A long, shallow protein surface poses a problem of water removal: a partner must bury nonpolar side chains along an extended strip without stranding the polar groups beside them. The target here, an ESAT-6-like protein from Bacillales, presented such a mixture along its helices, and the binder was an 81-residue miniprotein of two helices joined by a loop.

Target sequence: MSGNIRVTPAELEQVASRYLQESSMANEQVTRLDNMIDQLVSMWEGQASQAFADQYAELRPSYVRMSQLLEEVSRQLQSASNALQEADSNVANQIRG

Starting binder: MSEEEKLLDFLKDTRDFLKDIKKSIKSLQDMIASSDDYGSSDFKKIKSLLDILDKVISDLIKEVSRLISDLSKMIKAMKSA

Modelled complex:
């Protein structure tokens, strides 16, 4: 009875939606971090706060890249779902045929 | 709570978010690896993206942990002054 776990279009679309939501959340986090770190630097003048802000600036492009990769995975999951649905529809049409 | 403590808490939330995404990546990697369609063009593309994303996120977790550690030290130094 039990075999391989079969991936369905519904499962792919659910994961795609989650990854897109995570991408959106990542973008919101970057905006909040930008604001909070700008505020830190304005309140905490000195070499330590500037060094901290520089560390954040170095990782920020990778965080943005993560958001973009999450969105791309979401798009590829949707494409895989569409391909599975199209293949299933083609077989159904042949049977009805 | 001070602004720097709010930032520290948010950085910790950010690290937790990254760890949750890393778990989600593992789940999707497992799902694809067990699929009857494993090796299809679409699943090969997704697998490649997930490998890259996993590495990016692993590096980000390390970098955010550094920010958390450094900010904690800065806050502690200010309170000890």
């Amino acid at each position: 009875m039990s075999g391989n776990i079969r991936v369905t279009p519904a499962e792919l679309e659910q994961v795609a939606s989650r990854y897109l939501q995570e991408s959106s959340m990542a973008n919101e986090q970057v905006t909040r971090l930008d604001n909070m770190i700008d505020q830190l630097v304005s309140m905490w003048e000195g070499q330590a706060s500037q060094a901290f802000a520089d560390q954040y600036a170095e990782l920020r492009p990778s965080y943005v890249r993560m958001s973009q990769l999450l969105e791309e995975v979401s798009r590829q999951l949707q494409s895989a779902s569409n391909a599975l649905q199209e293949a299933d529809s083609n077989v159904a049409n042949q049977i009805r045929g | 709570m001070s602004e720097e403590e709010k930032l520290l808490d948010f950085l910790k939330d950010t690290r937790d978010f990254l760890k949750d995404i890393k778990k989600s990546i593992k789940s999707l990697q497992d799902m694809i690896a067990s699929s009857d369609d494993y090796g299809s063009s679409d699943f090969k593309k997704i697998k490649s993206l997930l490998d890259i994303l996993d590495k990016v996120i692993s590096d980000l977790i390390k970098e955010v942990s550094r920010l958390i550690s450094d900010l904690s030290k800065m806050i502690k130094a200010m309170k000890s002054a």

All structures, and all judgments of whether binding rose, fell or held steady, came from computation rather than measurement. Each design was built on and compared with the baseline, the best binder up to that point.

The first design combined I25V and L71K, and scored far below the baseline. Binder I25 had made a backbone hydrogen bond with target Y19, while L71, in the second helix, had rested against target F52. The variant could not be placed reliably. A charge beside that aromatic ring was a plausible liability, but the two swaps were not separated.

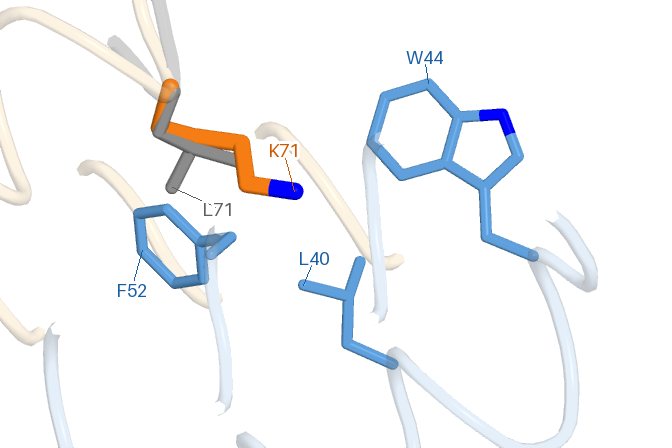
L71K near target L40, W44 and F52, with the variant laid onto the earlier pose (old side chain gray, new one orange, target residues blue). Here and below, any dashes link polar atoms that lie close in one sampled model; a bond that most other predictions lack is treated as absent in the text.

F17Q, in the first helix, was expected to reduce affinity greatly. The phenyl ring had covered target E22, M25, A26 and Q29, whereas glutamine offered only a hydrogen bond to Q29, and contacts elsewhere also lapsed. One polar bond apparently could not replace a broad nonpolar face.

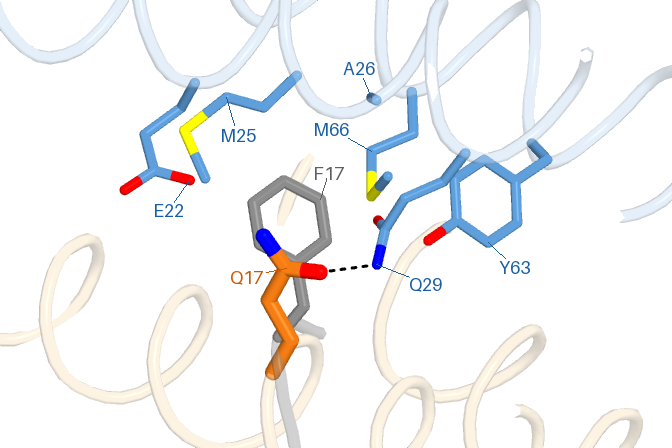
F17Q with target E22, M25, A26 and Q29.

With L49F, the model judged binding less likely. Leucine, in the second helix, had touched target E72, V73 and Q76; phenylalanine kept the two polar neighbors but lost the valine, perhaps fitting less closely. The salt bridge from binder D37 to target R6 also disappeared.

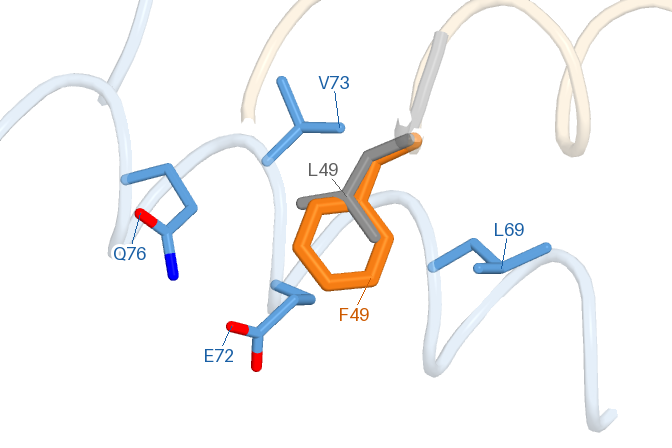
L49F with target L69, E72, V73 and Q76.

E4Q left the score essentially unchanged. Near the binder's N-terminus, glutamate had only grazed target L40, M43 and W44, and the neutral amide settled against W44. Losses elsewhere, including the salt bridge to target R6, may have offset that gain, and the swap was not kept.

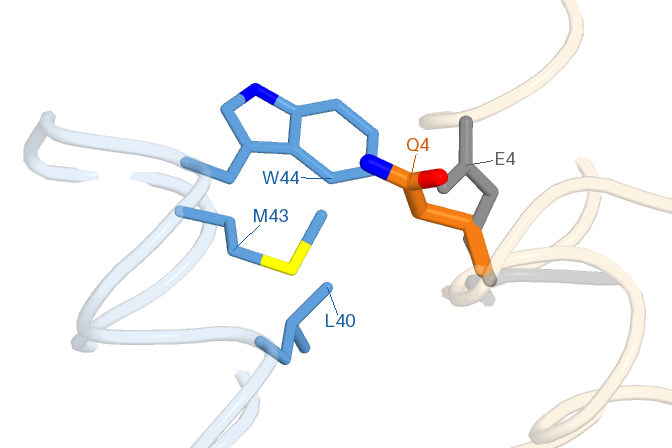
E4Q with target L40, M43 and W44.

Pairing T14N with L49E was predicted to reduce affinity sharply. The binder adopted a different pose: position 14 moved from target Y63 to L69 and V73, while position 49 left the E72 region to form hydrogen bonds with target Q29 and a salt bridge with R32. Repulsion from target E72 may have disfavored the original arrangement, although T14N could also have contributed.

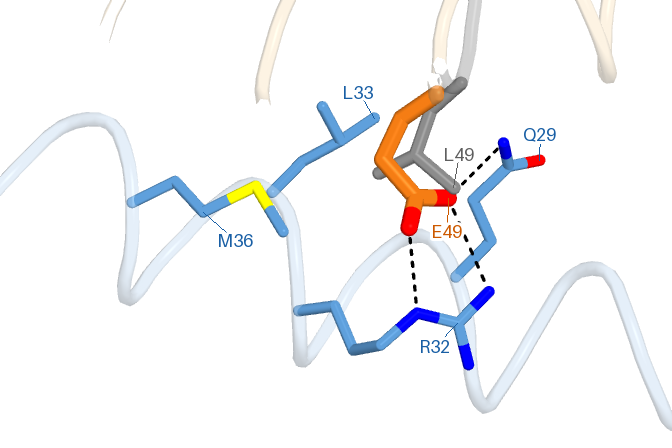
L49E with target Q29, R32, L33 and M36, the old binder laid onto the new pose.

M74I fell far below the baseline. Late in the second helix, methionine had reached target W44, A48, S49 and F52, but isoleucine retained only W44. A long, flexible chain probably entered this recess more easily than a short, branched one.

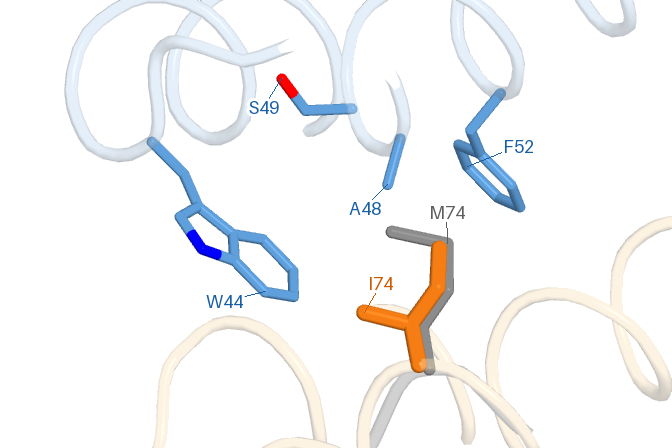
M74I with target W44, A48, S49 and F52.

The neighboring swap I75G made the design much less likely to bind, by the model, and yielded no dependable pose. Isoleucine had merely brushed target W44, so its contacts did not explain the effect. Glycine may instead have destabilized the binder's helix.

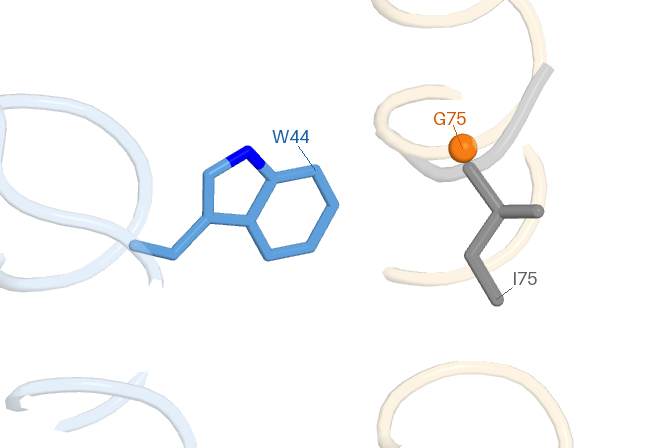
I75G near target W44, with the variant laid onto the earlier pose.

E3F together with D37Q scored above the baseline. Near the start of the first helix, phenylalanine kept glutamate's contacts with target Q39 and M43 and added M36 and L40, a largely nonpolar patch suited to a ring. In the loop, glutamine gave up the salt bridge but still lay against target R6 and hydrogen-bonded to the backbone of V7. Despite some losses elsewhere, the pair became the new baseline, with the credit undivided between them.

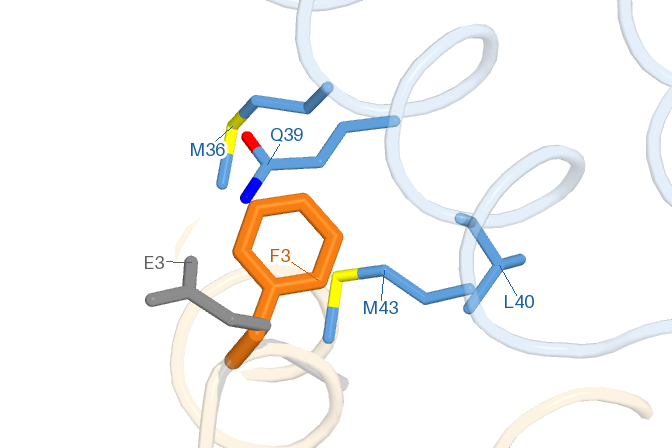
E3F with target M36, Q39, L40 and M43.

The design bearing F10W and L18G was expected to reduce affinity. Tryptophan preserved the first helix's contacts with target Q29, R32, L33 and M36, but glycine abandoned the hold that leucine had on target Y63 and M66. This vacancy, along with a less stable helix, seemed the likelier cause, though neither swap was tested alone.

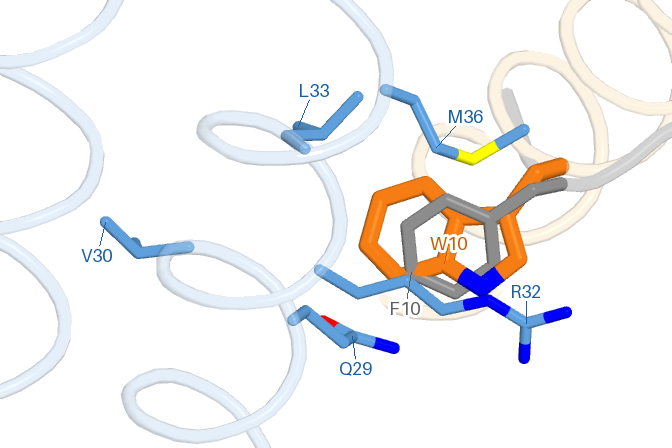
F10W with target Q29, V30, R32, L33 and M36.

F10H with L60T likewise scored below the baseline. Histidine hydrogen-bonded to target R32 and still met M36, but lost Q29 and L33. Threonine, midway along the second helix, kept target Y63 while releasing L59, S62 and M66. Both smaller, more polar residues covered less of the target, so either could have been responsible.

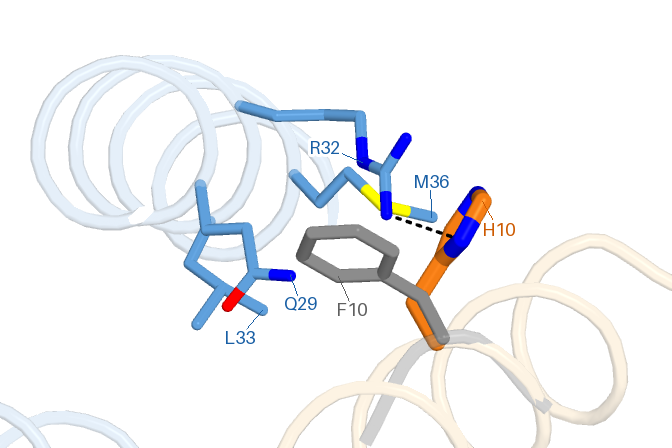
F10H with target Q29, R32, L33 and M36.

Predicted affinity held steady with L28F. Late in the first helix, the ring retained target V15 and L77 and exchanged Y19 for L12, while the backbone hydrogen bond from binder I25 to target Y19 was lost. This nonpolar site seemed to accept extra bulk without rewarding it, and leucine stayed.

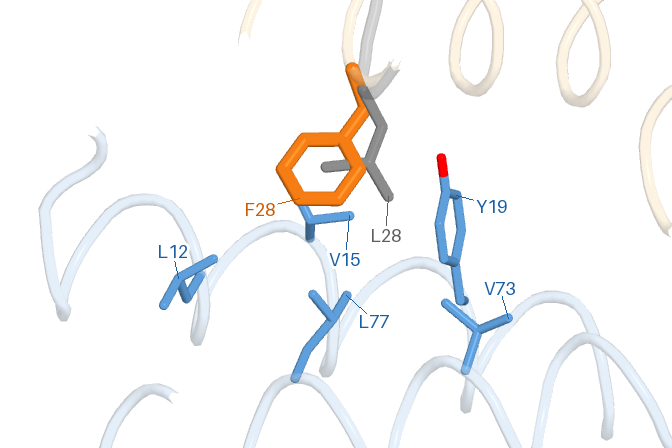
L28F with target L12, V15, Y19, V73 and L77.

A large drop in predicted affinity followed F3L and F17S. Leucine reached target Q39 and M43 but no longer M36 or L40, and serine scarcely met Q29 where a ring had spanned four target residues. The result agreed with that of F17Q, but left the separate cost of F3L unknown.

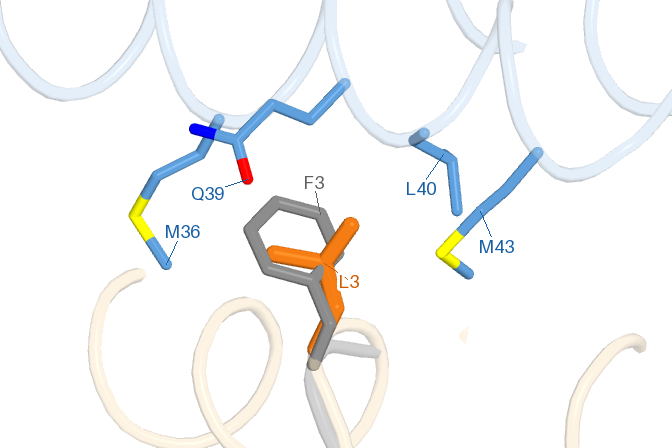
F3L with target M36, Q39, L40 and M43.

L49Y was expected to enhance affinity. Tyrosine kept target E72 and Q76 and traded V73 for L69. Phenylalanine had fared poorly here on the earlier baseline, so a ring alone was not an adequate explanation. The hydroxyl may have suited this partly polar edge, although no hydrogen bond from it was seen. The swap was carried forward.

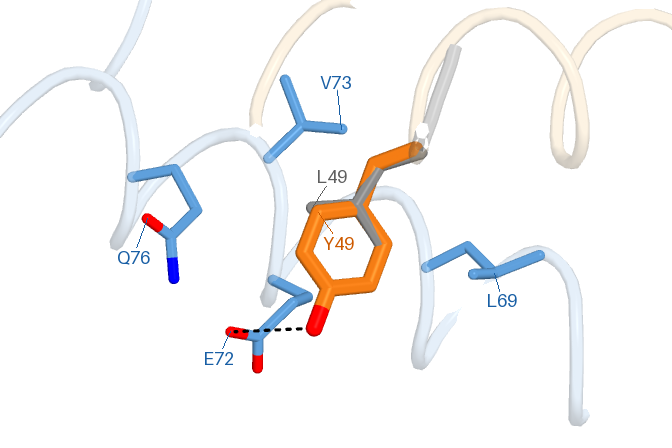
L49Y with target L69, E72, V73 and Q76.

L60N scored about level with the updated baseline. Asparagine lost target M66 but stayed against L59, S62 and Y63, and added a hydrogen bond to S62. A polar residue thus seemed tolerable where it found a partner and kept most of leucine's footprint. The swap was not adopted.

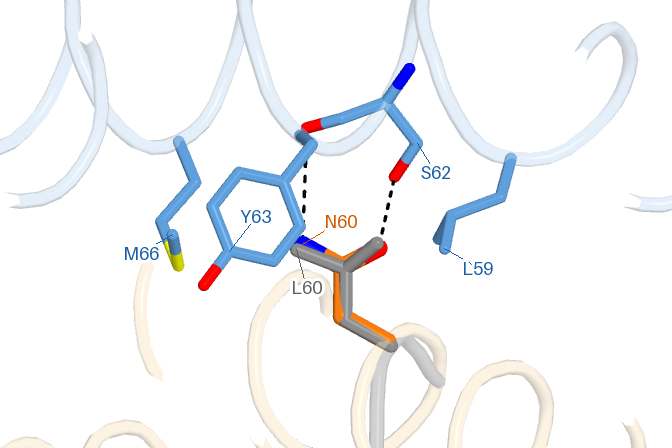
L60N with target L59, S62, Y63 and M66.

By the model, S24A made binding less likely. In the first helix, serine had engaged target Y19 through both backbone and side chain, and alanine could keep only the backbone bond. Binder I25 also lost its bond to Y19, suggesting that the serine hydroxyl steadied a small polar network.

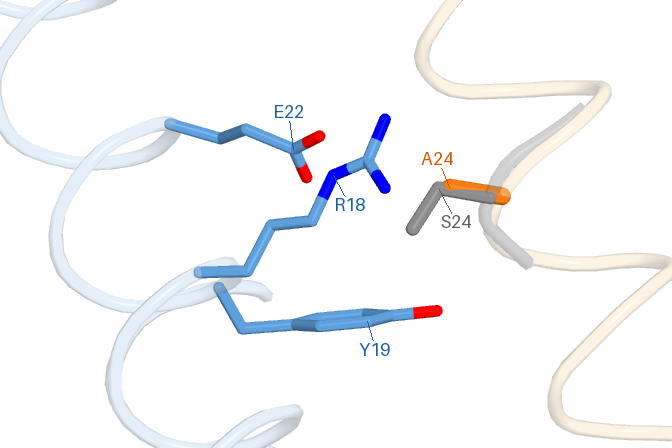
S24A with target R18, Y19 and E22.

The combination of L53Q and M74L scored far below the baseline. In the middle of the second helix, leucine had nestled among target M66, L69 and L70; glutamine remained beside the two leucines and bonded to the M66 backbone, but brought an amide into an oily site. Leucine at position 74, like isoleucine before it, reached only target W44, and hydrogen bonds to target Y19 and I5 lapsed. Either swap could have accounted for the decline.

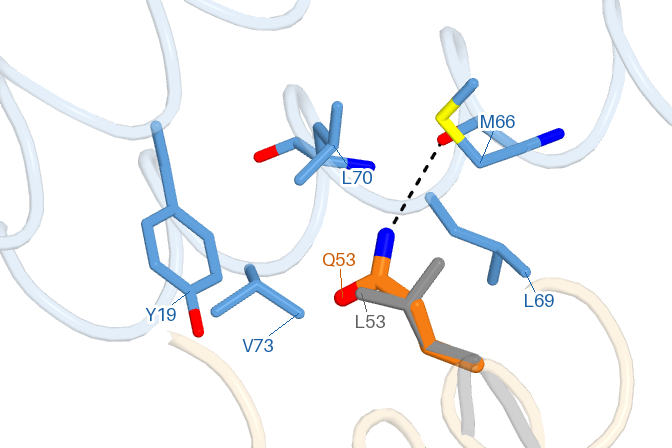
L53Q with target Y19, M66, L69, L70 and V73.

The best design overall carried E3F, D37Q and L49Y. It scored far above the starting binder, and its interface was predicted with confidence.

Final binder: MSFEEKLLDFLKDTRDFLKDIKKSIKSLQDMIASSDQYGSSDFKKIKSYLDILDKVISDLIKEVSRLISDLSKMIKAMKSA

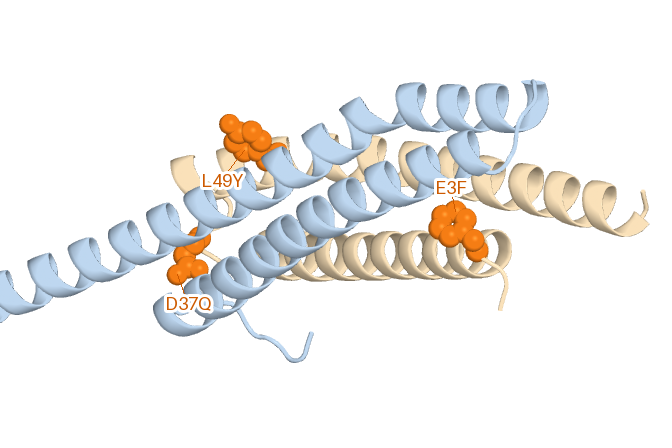
The final complex, with the target pale blue, the binder pale orange and the side chains changed by E3F, D37Q and L49Y as orange spheres.

Taken together, the predictions favored two intact helices presenting a mostly nonpolar face. Single swaps gave the clearest support to a broad ring at binder position 17 over target M25 and A26, a flexible methionine at 74 between target W44 and F52, a serine hydroxyl at 24 for target Y19, and tyrosine at 49 beside target L69, E72 and Q76. Paired swaps, less decisively, favored phenylalanine at 3 together with glutamine at 37, and the retention of F10, L18, L53 and L71 against the target's hydrophobic side chains. Binder positions 4, 28 and 60 had some latitude.

The predictions disfavored small or polar replacements for F17, branched residues at 74, and glycine within the helices, even at a position with little target contact. Charge at 49 or 71 was also suspect, though tested only in pairs. New hydrogen bonds generally did not compensate, in the model, for giving up broad nonpolar coverage.